# A minibinder for a Cellulomonas PLAT domain-containing protein

Target sequence: MTLVVVLVAATSVGCSAHGPTEGSLAVGGGSEFTLCITPHVGEDRALGATYATNEGSSDITITSVELVDATGVEVGDAFAVLDDGSDDGYSVGAPVPPDPEDDAYSVPAWERRVDAEGAVIAPGETWQVIQVVKVTSAADAGFEALRIEYTEDRSTRVAQNTTRMEVEGRGAQCE

Starting binder, 70 residues: RYSRKNNSRGGRMLRKFFENEFDVDGMDEDEIDEAFDDAMEEVFDENGIDDDELDENVPKIMYLLQRLAR

This is the structural model for those sequences.
């Protein structure tokens, strides 16, 4: 009695990264909102801002921070600040680095900041994420959202808020 | 709608932000609490923010408070 069992090893297709784009990182902006800013052309400011909470059970690592449909701006560094119970935060729209006389509130957060890329968000943690932006053209500066790419469970995921930026007095939401 | 009983993480951050950005010299704690709650109620009512959305909208609320303070 001869039983020949041919095992075909399933070619383990390295998973194309086709996991869902939505994951466990919750960002703010349940409703559409527009920041109407004074342009301060040429100045680095905290114009991309959100907070992000890991609602999952695995670590999340931020891999990029991007502005959606940005015009008239230069994108600078992005940084993140852990909400560690100190109640510190970075003022939205404030200069980067903060002016200790005019924006003392942001100084403690600035001192604790880490680069956003590579930041690890543990389950249940909340972080403020800031994308530094420099307006280069007051006539048409703006963006539609802040987008965060991250890894969770070895999959690439995306979270995006619903906060737009427009220059005060110029654009549909800031007339 | 803003709840005056809100003591969430974001609410405490926004209270500290408010004290730093608004002129509270000469106020006692009860006066600061009242001023903060009034500002938060105005921001929430004018912008359709519900209390259970506070923590996810801290940067938006900060911006709105700043505009209110000027």
């Amino acid at each position: 009695m001869t039983l020949v069992v041919v095992l075909v090893a399933a070619t383990s297709v390295g998973c194309s990264a086709h996991g869902p784009t939505e994951g466990s990182l919750a960002v703010g902006g349940g409703s559409e909102f527009t920041l109407c800013i004074t342009p301060h052309v040429g100045e680095d400011r905290a114009l991309g801002a959100t907070y992000a909470t890991n609602e999952g059970s695995s670590d999340i690592t931020i891999t990029s921070v991007e502005l959606v449909d940005a015009t008239g701006v230069e994108v600078g560094d992005a940084f993140a600040v852990l909400d560690d119970g100190s109640d510190d935060g970075y003022s939205v729209g404030a200069p980067v680095p903060p002016d200790p006389e005019d924006d003392a509130y942001s100084v403690p957060a600035w001192e604790r900041r880490v680069d956003a890329e590579g930041a690890v968000i543990a389950p249940g943690e909340t972080w403020q994420v800031i994308q530094v932006v420099k307006v280069t053209s007051a006539a048409d500066a703006g963006f539609e959202a802040l987008r965060i790419e991250y890894t969770e469970d070895r999959s690439t995921r995306v979270a995006q808020n619903t906060t737009r930026m427009e220059v005060e007095g110029r654009g549909a939401q800031c007339e | 709608r803003y709840s005056r009983k809100n003591n969430s993480r974001g609410g405490r951050m926004l209270r500290k932000f408010f004290e730093n950005e608004f002129d509270v010299d000469g106020m006692d704690e009860d006066e600061i609490d009242e001023a903060f709650d009034d500002a938060m109620e105005e921001v929430f009512d004018e912008n359709g923010i519900d209390d259970d959305e506070l923590d996810e909208n801290v940067p938006k609320i900060m911006y709105l408070l700043q505009r209110l303070a000027r």

The target was a PLAT domain-containing protein from Cellulomonas, and the starting binder met it with two helices. Helix 1 faced an acidic loop (target Asp83, Asp87 and Asp88) and target Tyr105. Helix 3 lay across strands bearing target Phe33, Leu35, Cys36 and Tyr51.

The structures and outcomes here were predicted, not measured, so any effect on binding is a presumably sensible guess. Each variant was built on the baseline, the best design up to that point, and compared with it. All edits were to the binder.

## The acidic loop and nearby strands

Glu21→Asp + Asp55→Asn ranked far worse than the starting design, and the variant could not be placed reliably on the target. Glu21 in helix 1 had made no lasting contact, and Asp55 in helix 3 had only grazed target Tyr51, so the contacts did not explain the result.

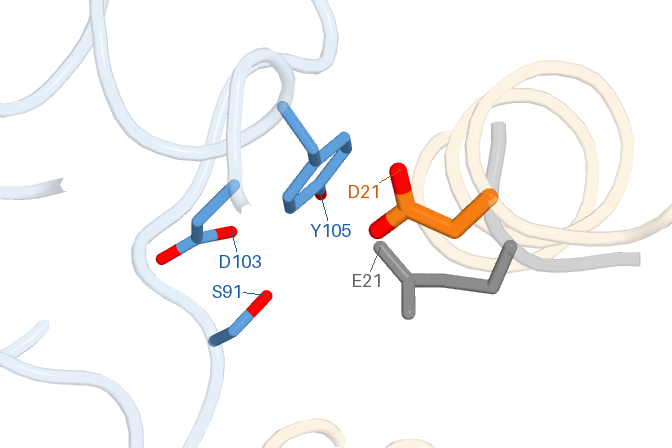
Glu21→Asp, overlaid on the baseline pose near Ser91, Asp103 and Tyr105, with the old side chain gray, the new one orange and target residues blue. Only one of the repeated predictions is pictured each time, with dashes for its possible hydrogen bonds; only those that persist from model to model count as bonds in the text.

Met13→Arg came out behind in the prediction, with an uncertain pose. Met13 had rested against target Asp87, Asp88 and Gly89. Arginine might seem a natural partner for these acids, but this spot may have suited a flexible, uncharged side chain better.

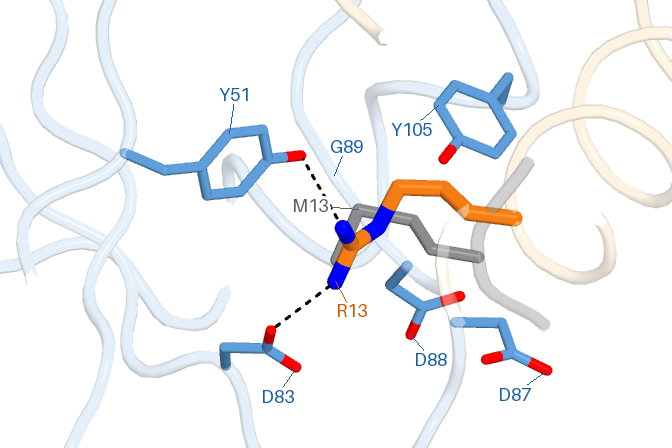
Met13→Arg beside target Asp83, Asp87, Asp88 and Gly89.

Met13→Phe + Lys60→Ala also ranked worse and found no dependable pose. It put a rigid ring at the acidic loop and removed the helix 3 lysine that had hydrogen-bonded to target Ser31 and touched Phe33. Either edit could have been responsible.

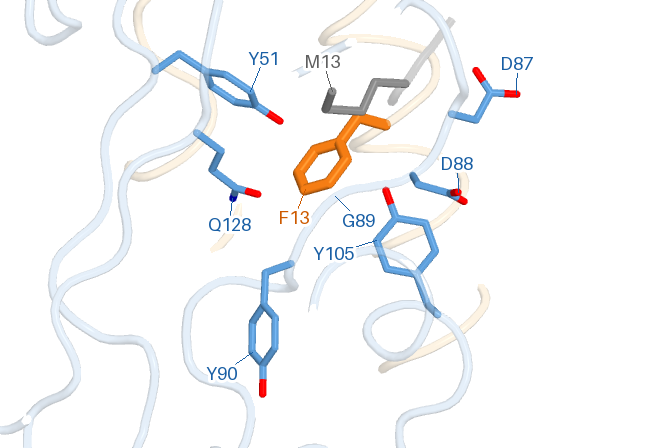
Met13→Phe near target Tyr51, Asp87, Asp88 and Tyr105.

Lys16→Arg + Tyr63→Asn + Gln66→Glu fell far behind, its placement unresolved. Lys16 had formed a salt bridge with target Asp88, while Gln66 had only skimmed Ser91 and Val92. Tyr63 had covered target Phe33, Leu35 and Cys36 and hydrogen-bonded to the Cys36 backbone. Losing that ring was a plausible cause, though it was not tested alone.

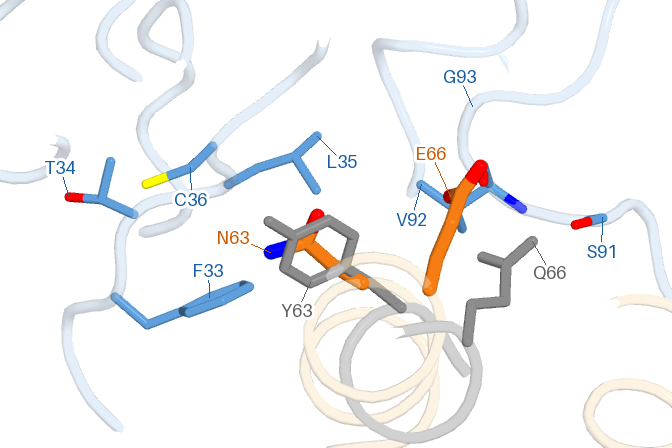
Tyr63→Asn and Gln66→Glu near target Phe33, Leu35, Cys36 and Val92.

## Helix 3 and the Phe33 patch

Asn57→Lys ranked worse, and its pose was in doubt. Asn57 had only brushed target Gly29, so no substantial lost contact accounted for this. A long, charged side chain may have fitted poorly beside that glycine-rich loop.

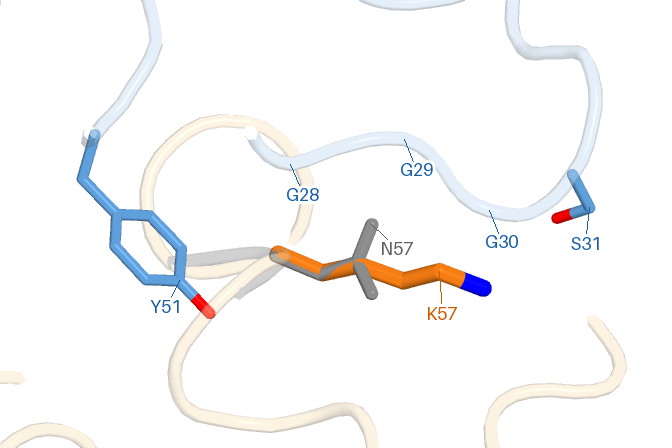
Asn57→Lys, overlaid on the baseline pose by target Gly28, Gly29, Gly30 and Ser31.

Lys60→Glu came out ahead in the prediction and became the baseline. Glu60 gave up the lysine's hydrogen bond to target Ser31 but kept Phe33, reached Leu35 and hydrogen-bonded to Thr163. Binder Glu53 took over the Ser31 bond, and binder Ile49 and Asn57 settled against Phe33 as Tyr63 left it. A carboxylate can accept a hydrogen bond from threonine, which may have helped seat the helix.

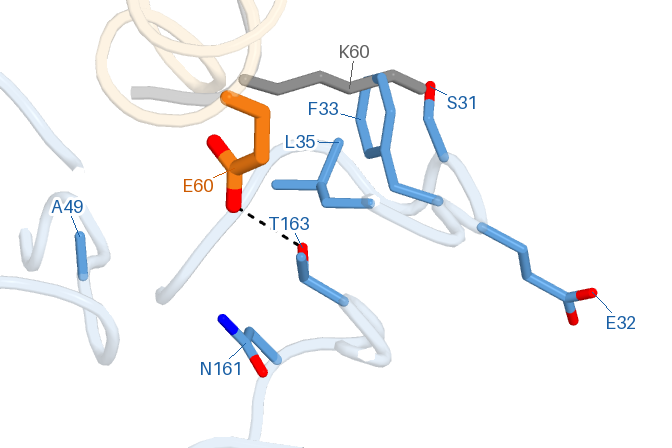
Lys60→Glu among target Ser31, Phe33, Leu35 and Thr163.

Asn57→Val + Glu60→Gln ranked far worse than this new baseline. Gln60 preserved the glutamate's contacts. Val57, however, lost both target Phe33 and the hydrogen bond that Asn57 had by then formed with the Gly29 backbone. Despite new contacts elsewhere, the valine looked the likelier culprit, although losing the charge at 60 could also have mattered.

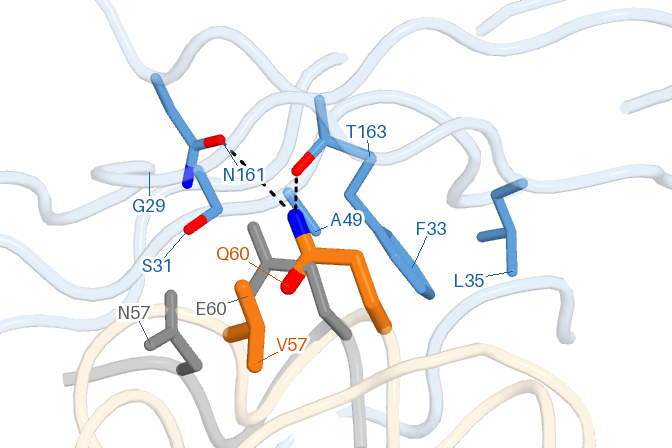
Asn57→Val and Glu60→Gln with target Gly29, Phe33, Leu35 and Thr163.

Lys16→Met + Glu53→Asp came out far behind, without a trustworthy pose. Lys16 had bridged to target Asp88, hydrogen-bonded to the Ser86 backbone and leaned on Asp87 and Tyr105. Methionine could supply neither polar interaction, and the shorter Asp53 may have fallen short of target Ser31.

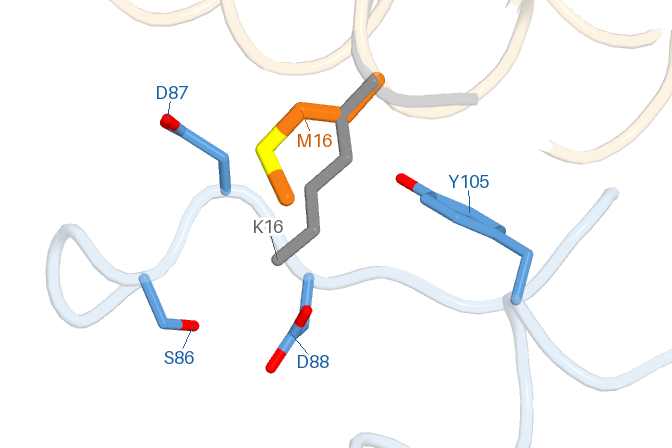
Lys16→Met, overlaid on the baseline pose by target Ser86, Asp87, Asp88 and Tyr105.

Pro59→Arg + Glu60→Tyr ranked far worse, and the prediction settled on no clear arrangement. Pro59 had nestled against target Ala49, Thr50 and Tyr51, next to Glu60's bond with Thr163. Two bulky replacements may have crowded this close-fitting stretch.

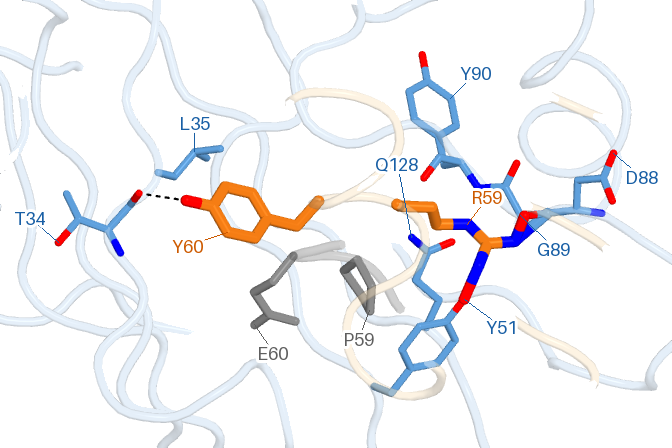
Pro59→Arg and Glu60→Tyr near target Leu35, Tyr51 and Tyr90.

Asn57→Ala on its own fell far behind and left the pose uncertain. Alanine lacked the amide that had bonded to the backbone of target Gly29, and offered less surface to Phe33. Together with the lysine and valine variants, this suggested that the position needed a compact polar side chain.

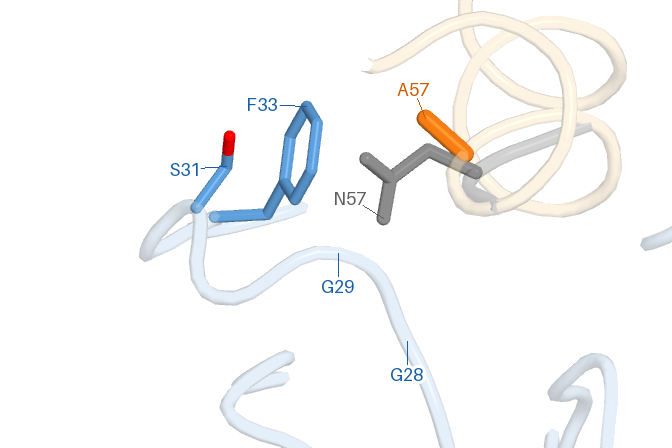
Asn57→Ala, overlaid on the baseline pose by target Gly29, Ser31 and Phe33.

## Helix 1, Tyr105 and the opposite side of the site

Arg9→Tyr + Met13→Leu + Ile49→Lys ranked far worse and could not be positioned with confidence. The edits removed Arg9's salt bridge to target Asp83, put a branched side chain where Met13 had touched Tyr51 and Asp87, and charged a loop position that had lain against Phe33. Their effects could not be separated.

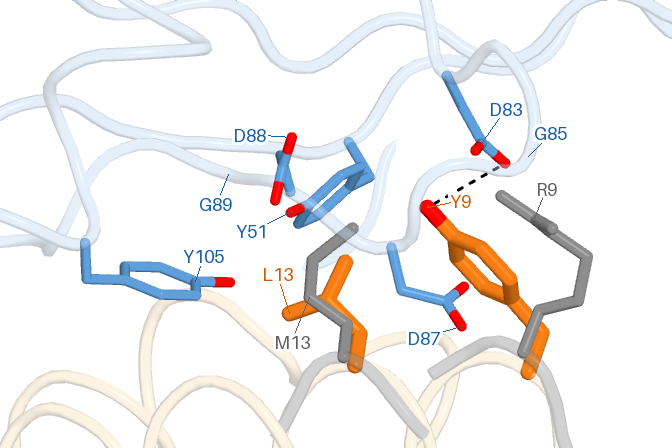
Arg9→Tyr and Met13→Leu near target Tyr51, Asp83 and Asp87.

Asn20→Ser + Glu21→Lys ranked better and was carried forward. Ser20 stayed against target Tyr105. Glu21 had hovered at the edge of target Asp102 and Asp103, whereas Lys21 formed a salt bridge with Asp103. Trading like charges for opposite ones was a plausible source of the gain, though neither edit was isolated. Elsewhere, binder Met62 gained contact with target Val92, and binder Gln66 lost a hydrogen bond to Ser91.

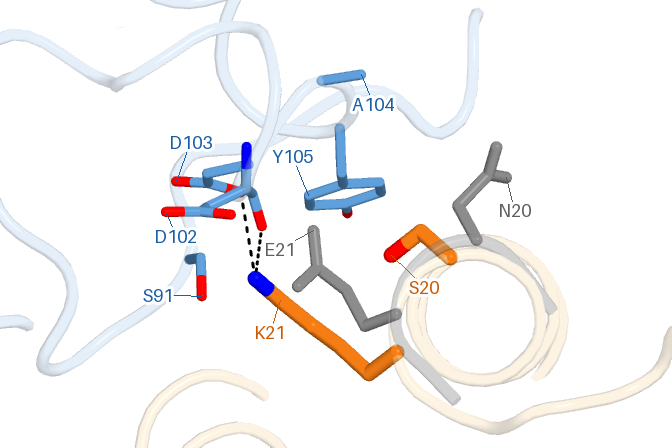
Asn20→Ser and Glu21→Lys beside target Asp102, Asp103 and Tyr105.

Phe17→Tyr + Glu53→Ile + Glu60→Arg came out far behind the updated baseline. Tyr17 kept target Tyr105 but lost Ser91, Ile53 lost the bond to Ser31, and Arg60 held only Phe33, letting go of Leu35 and Thr163. Binder Asn57 also lost its hold on Gly29 and Phe33, suggesting that the polar network around Phe33 had unravelled.

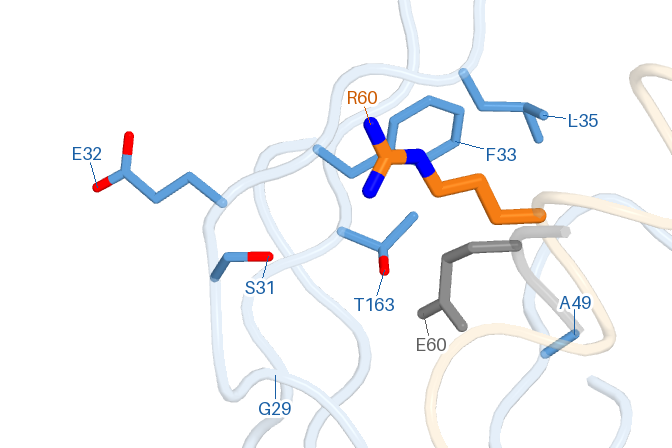
Glu60→Arg near target Ser31, Phe33, Leu35 and Thr163.

## The flanks of helix 3 and the Asp87 bridge

Arg12→Tyr + Glu56→Val ranked far worse. Arg12's salt bridge to target Asp87 gave way to a glancing contact with Asp88, and binder Met62 slipped off Val92. Val56, like the glutamate before it, merely skirted target Gly28 and Gly29, so the missing bridge was the more visible loss.

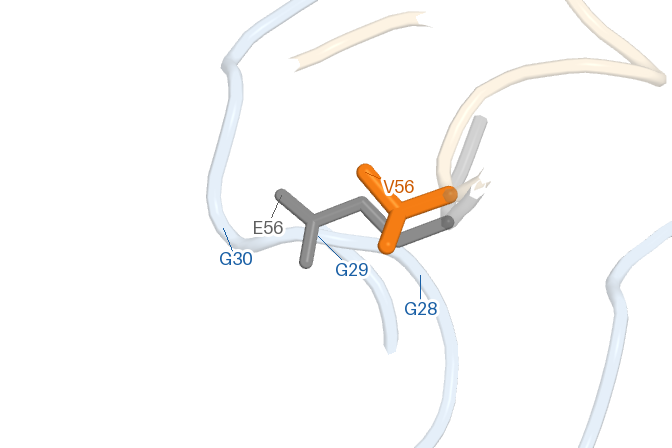
Glu56→Val beside target Gly28, Gly29 and Gly30.

Lys21→Ile + Met62→Gln also fell far behind in the prediction. Ile21 lost the bridge to target Asp103. Met62 had fitted against target Ser91, Val92 and Tyr105, but the more polar Gln62 made only faint contact there. A new bond from binder Gln66 to the Val92 backbone apparently did not compensate.

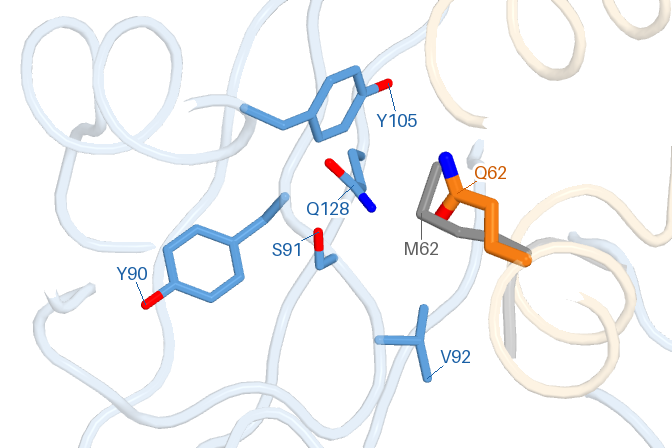
Met62→Gln among target Ser91, Val92, Tyr105 and Gln128.

Arg12→Phe + Gln66→Ile ranked far worse, with no reliable pose. Gln66 had scarcely reached target Val92, while Arg12 had paired with Asp87. As with Tyr12, an aromatic ring could not replace that charge, although both replacements came with another edit.

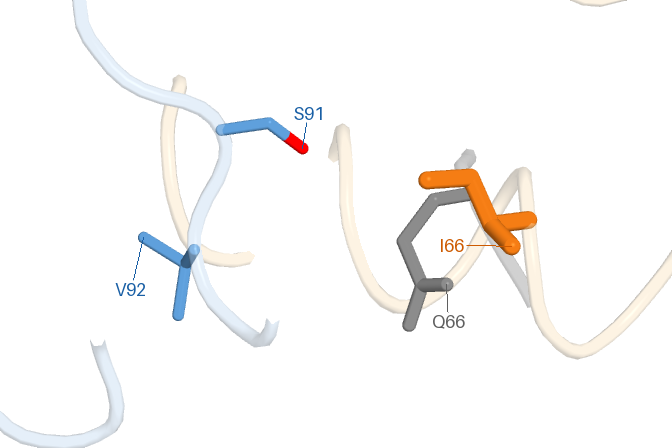
Gln66→Ile near target Ser91 and Val92.

Glu56→Ser + Leu64→Phe + Arg67→Lys came out ahead and became the baseline. Ser56 remained peripheral, and Phe64 kept the leucine's contacts with target Phe33 and Leu35. Lys67 retained the hydrogen bond to the Cys36 backbone and the salt bridge to Glu168, though it no longer lay against Cys36. Binder Glu60 lost Leu35, and Met62 lost Val92. The contacts did not clearly explain the gain. A larger ring on the hydrophobic patch, or one less acid near an acidic target, may have helped.

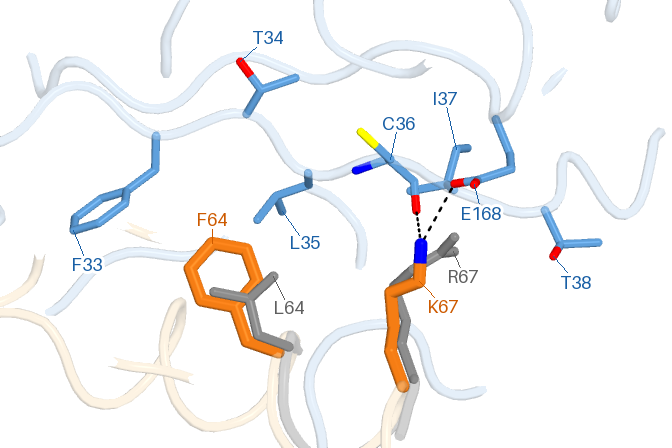
Leu64→Phe and Arg67→Lys with target Phe33, Leu35, Cys36 and Glu168.

## The resulting interface

The best design overall carried Asn20→Ser + Glu21→Lys + Glu56→Ser + Lys60→Glu + Leu64→Phe + Arg67→Lys. It ranked far better than the start, and its interface was predicted with confidence.

Final sequence: RYSRKNNSRGGRMLRKFFESKFDVDGMDEDEIDEAFDDAMEEVFDENGIDDDELDSNVPEIMYFLQKLAR

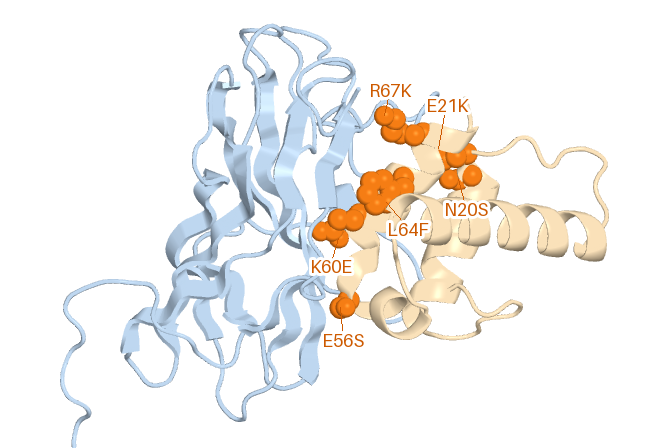
The final complex, with the target pale blue, the binder pale orange and side chains that differ from the start shown as orange spheres.

## What the target favored

The predictions favored positive side chains facing the target's acids. Binder Arg9, Arg12, Lys16, Lys21 and Lys67 paired with target Asp83, Asp87, Asp88, Asp103 and Glu168, respectively. Variants that removed such a charge ranked far worse, always alongside other edits. Extra positive charge was not a general remedy, since arginine at 13 and lysine at 57 each ranked worse alone.

Nonpolar and aromatic side chains filled out the interface: binder Met13 by target Asp87, Phe17 and Met62 at Tyr105, Val58 and Pro59 at Tyr51, Ile49 and Phe64 at Phe33, and Tyr63 along Leu35 to Ile37.

The clearest single-edit evidence favored Glu60, bonded to target Thr163, and Asn57, bonded to the Gly29 backbone. Binder Glu53 completed this polar rim at target Ser31. The predictions argued against stripping away these hydrogen bonds, placing a basic residue at 60 or crowding positions 59 and 60.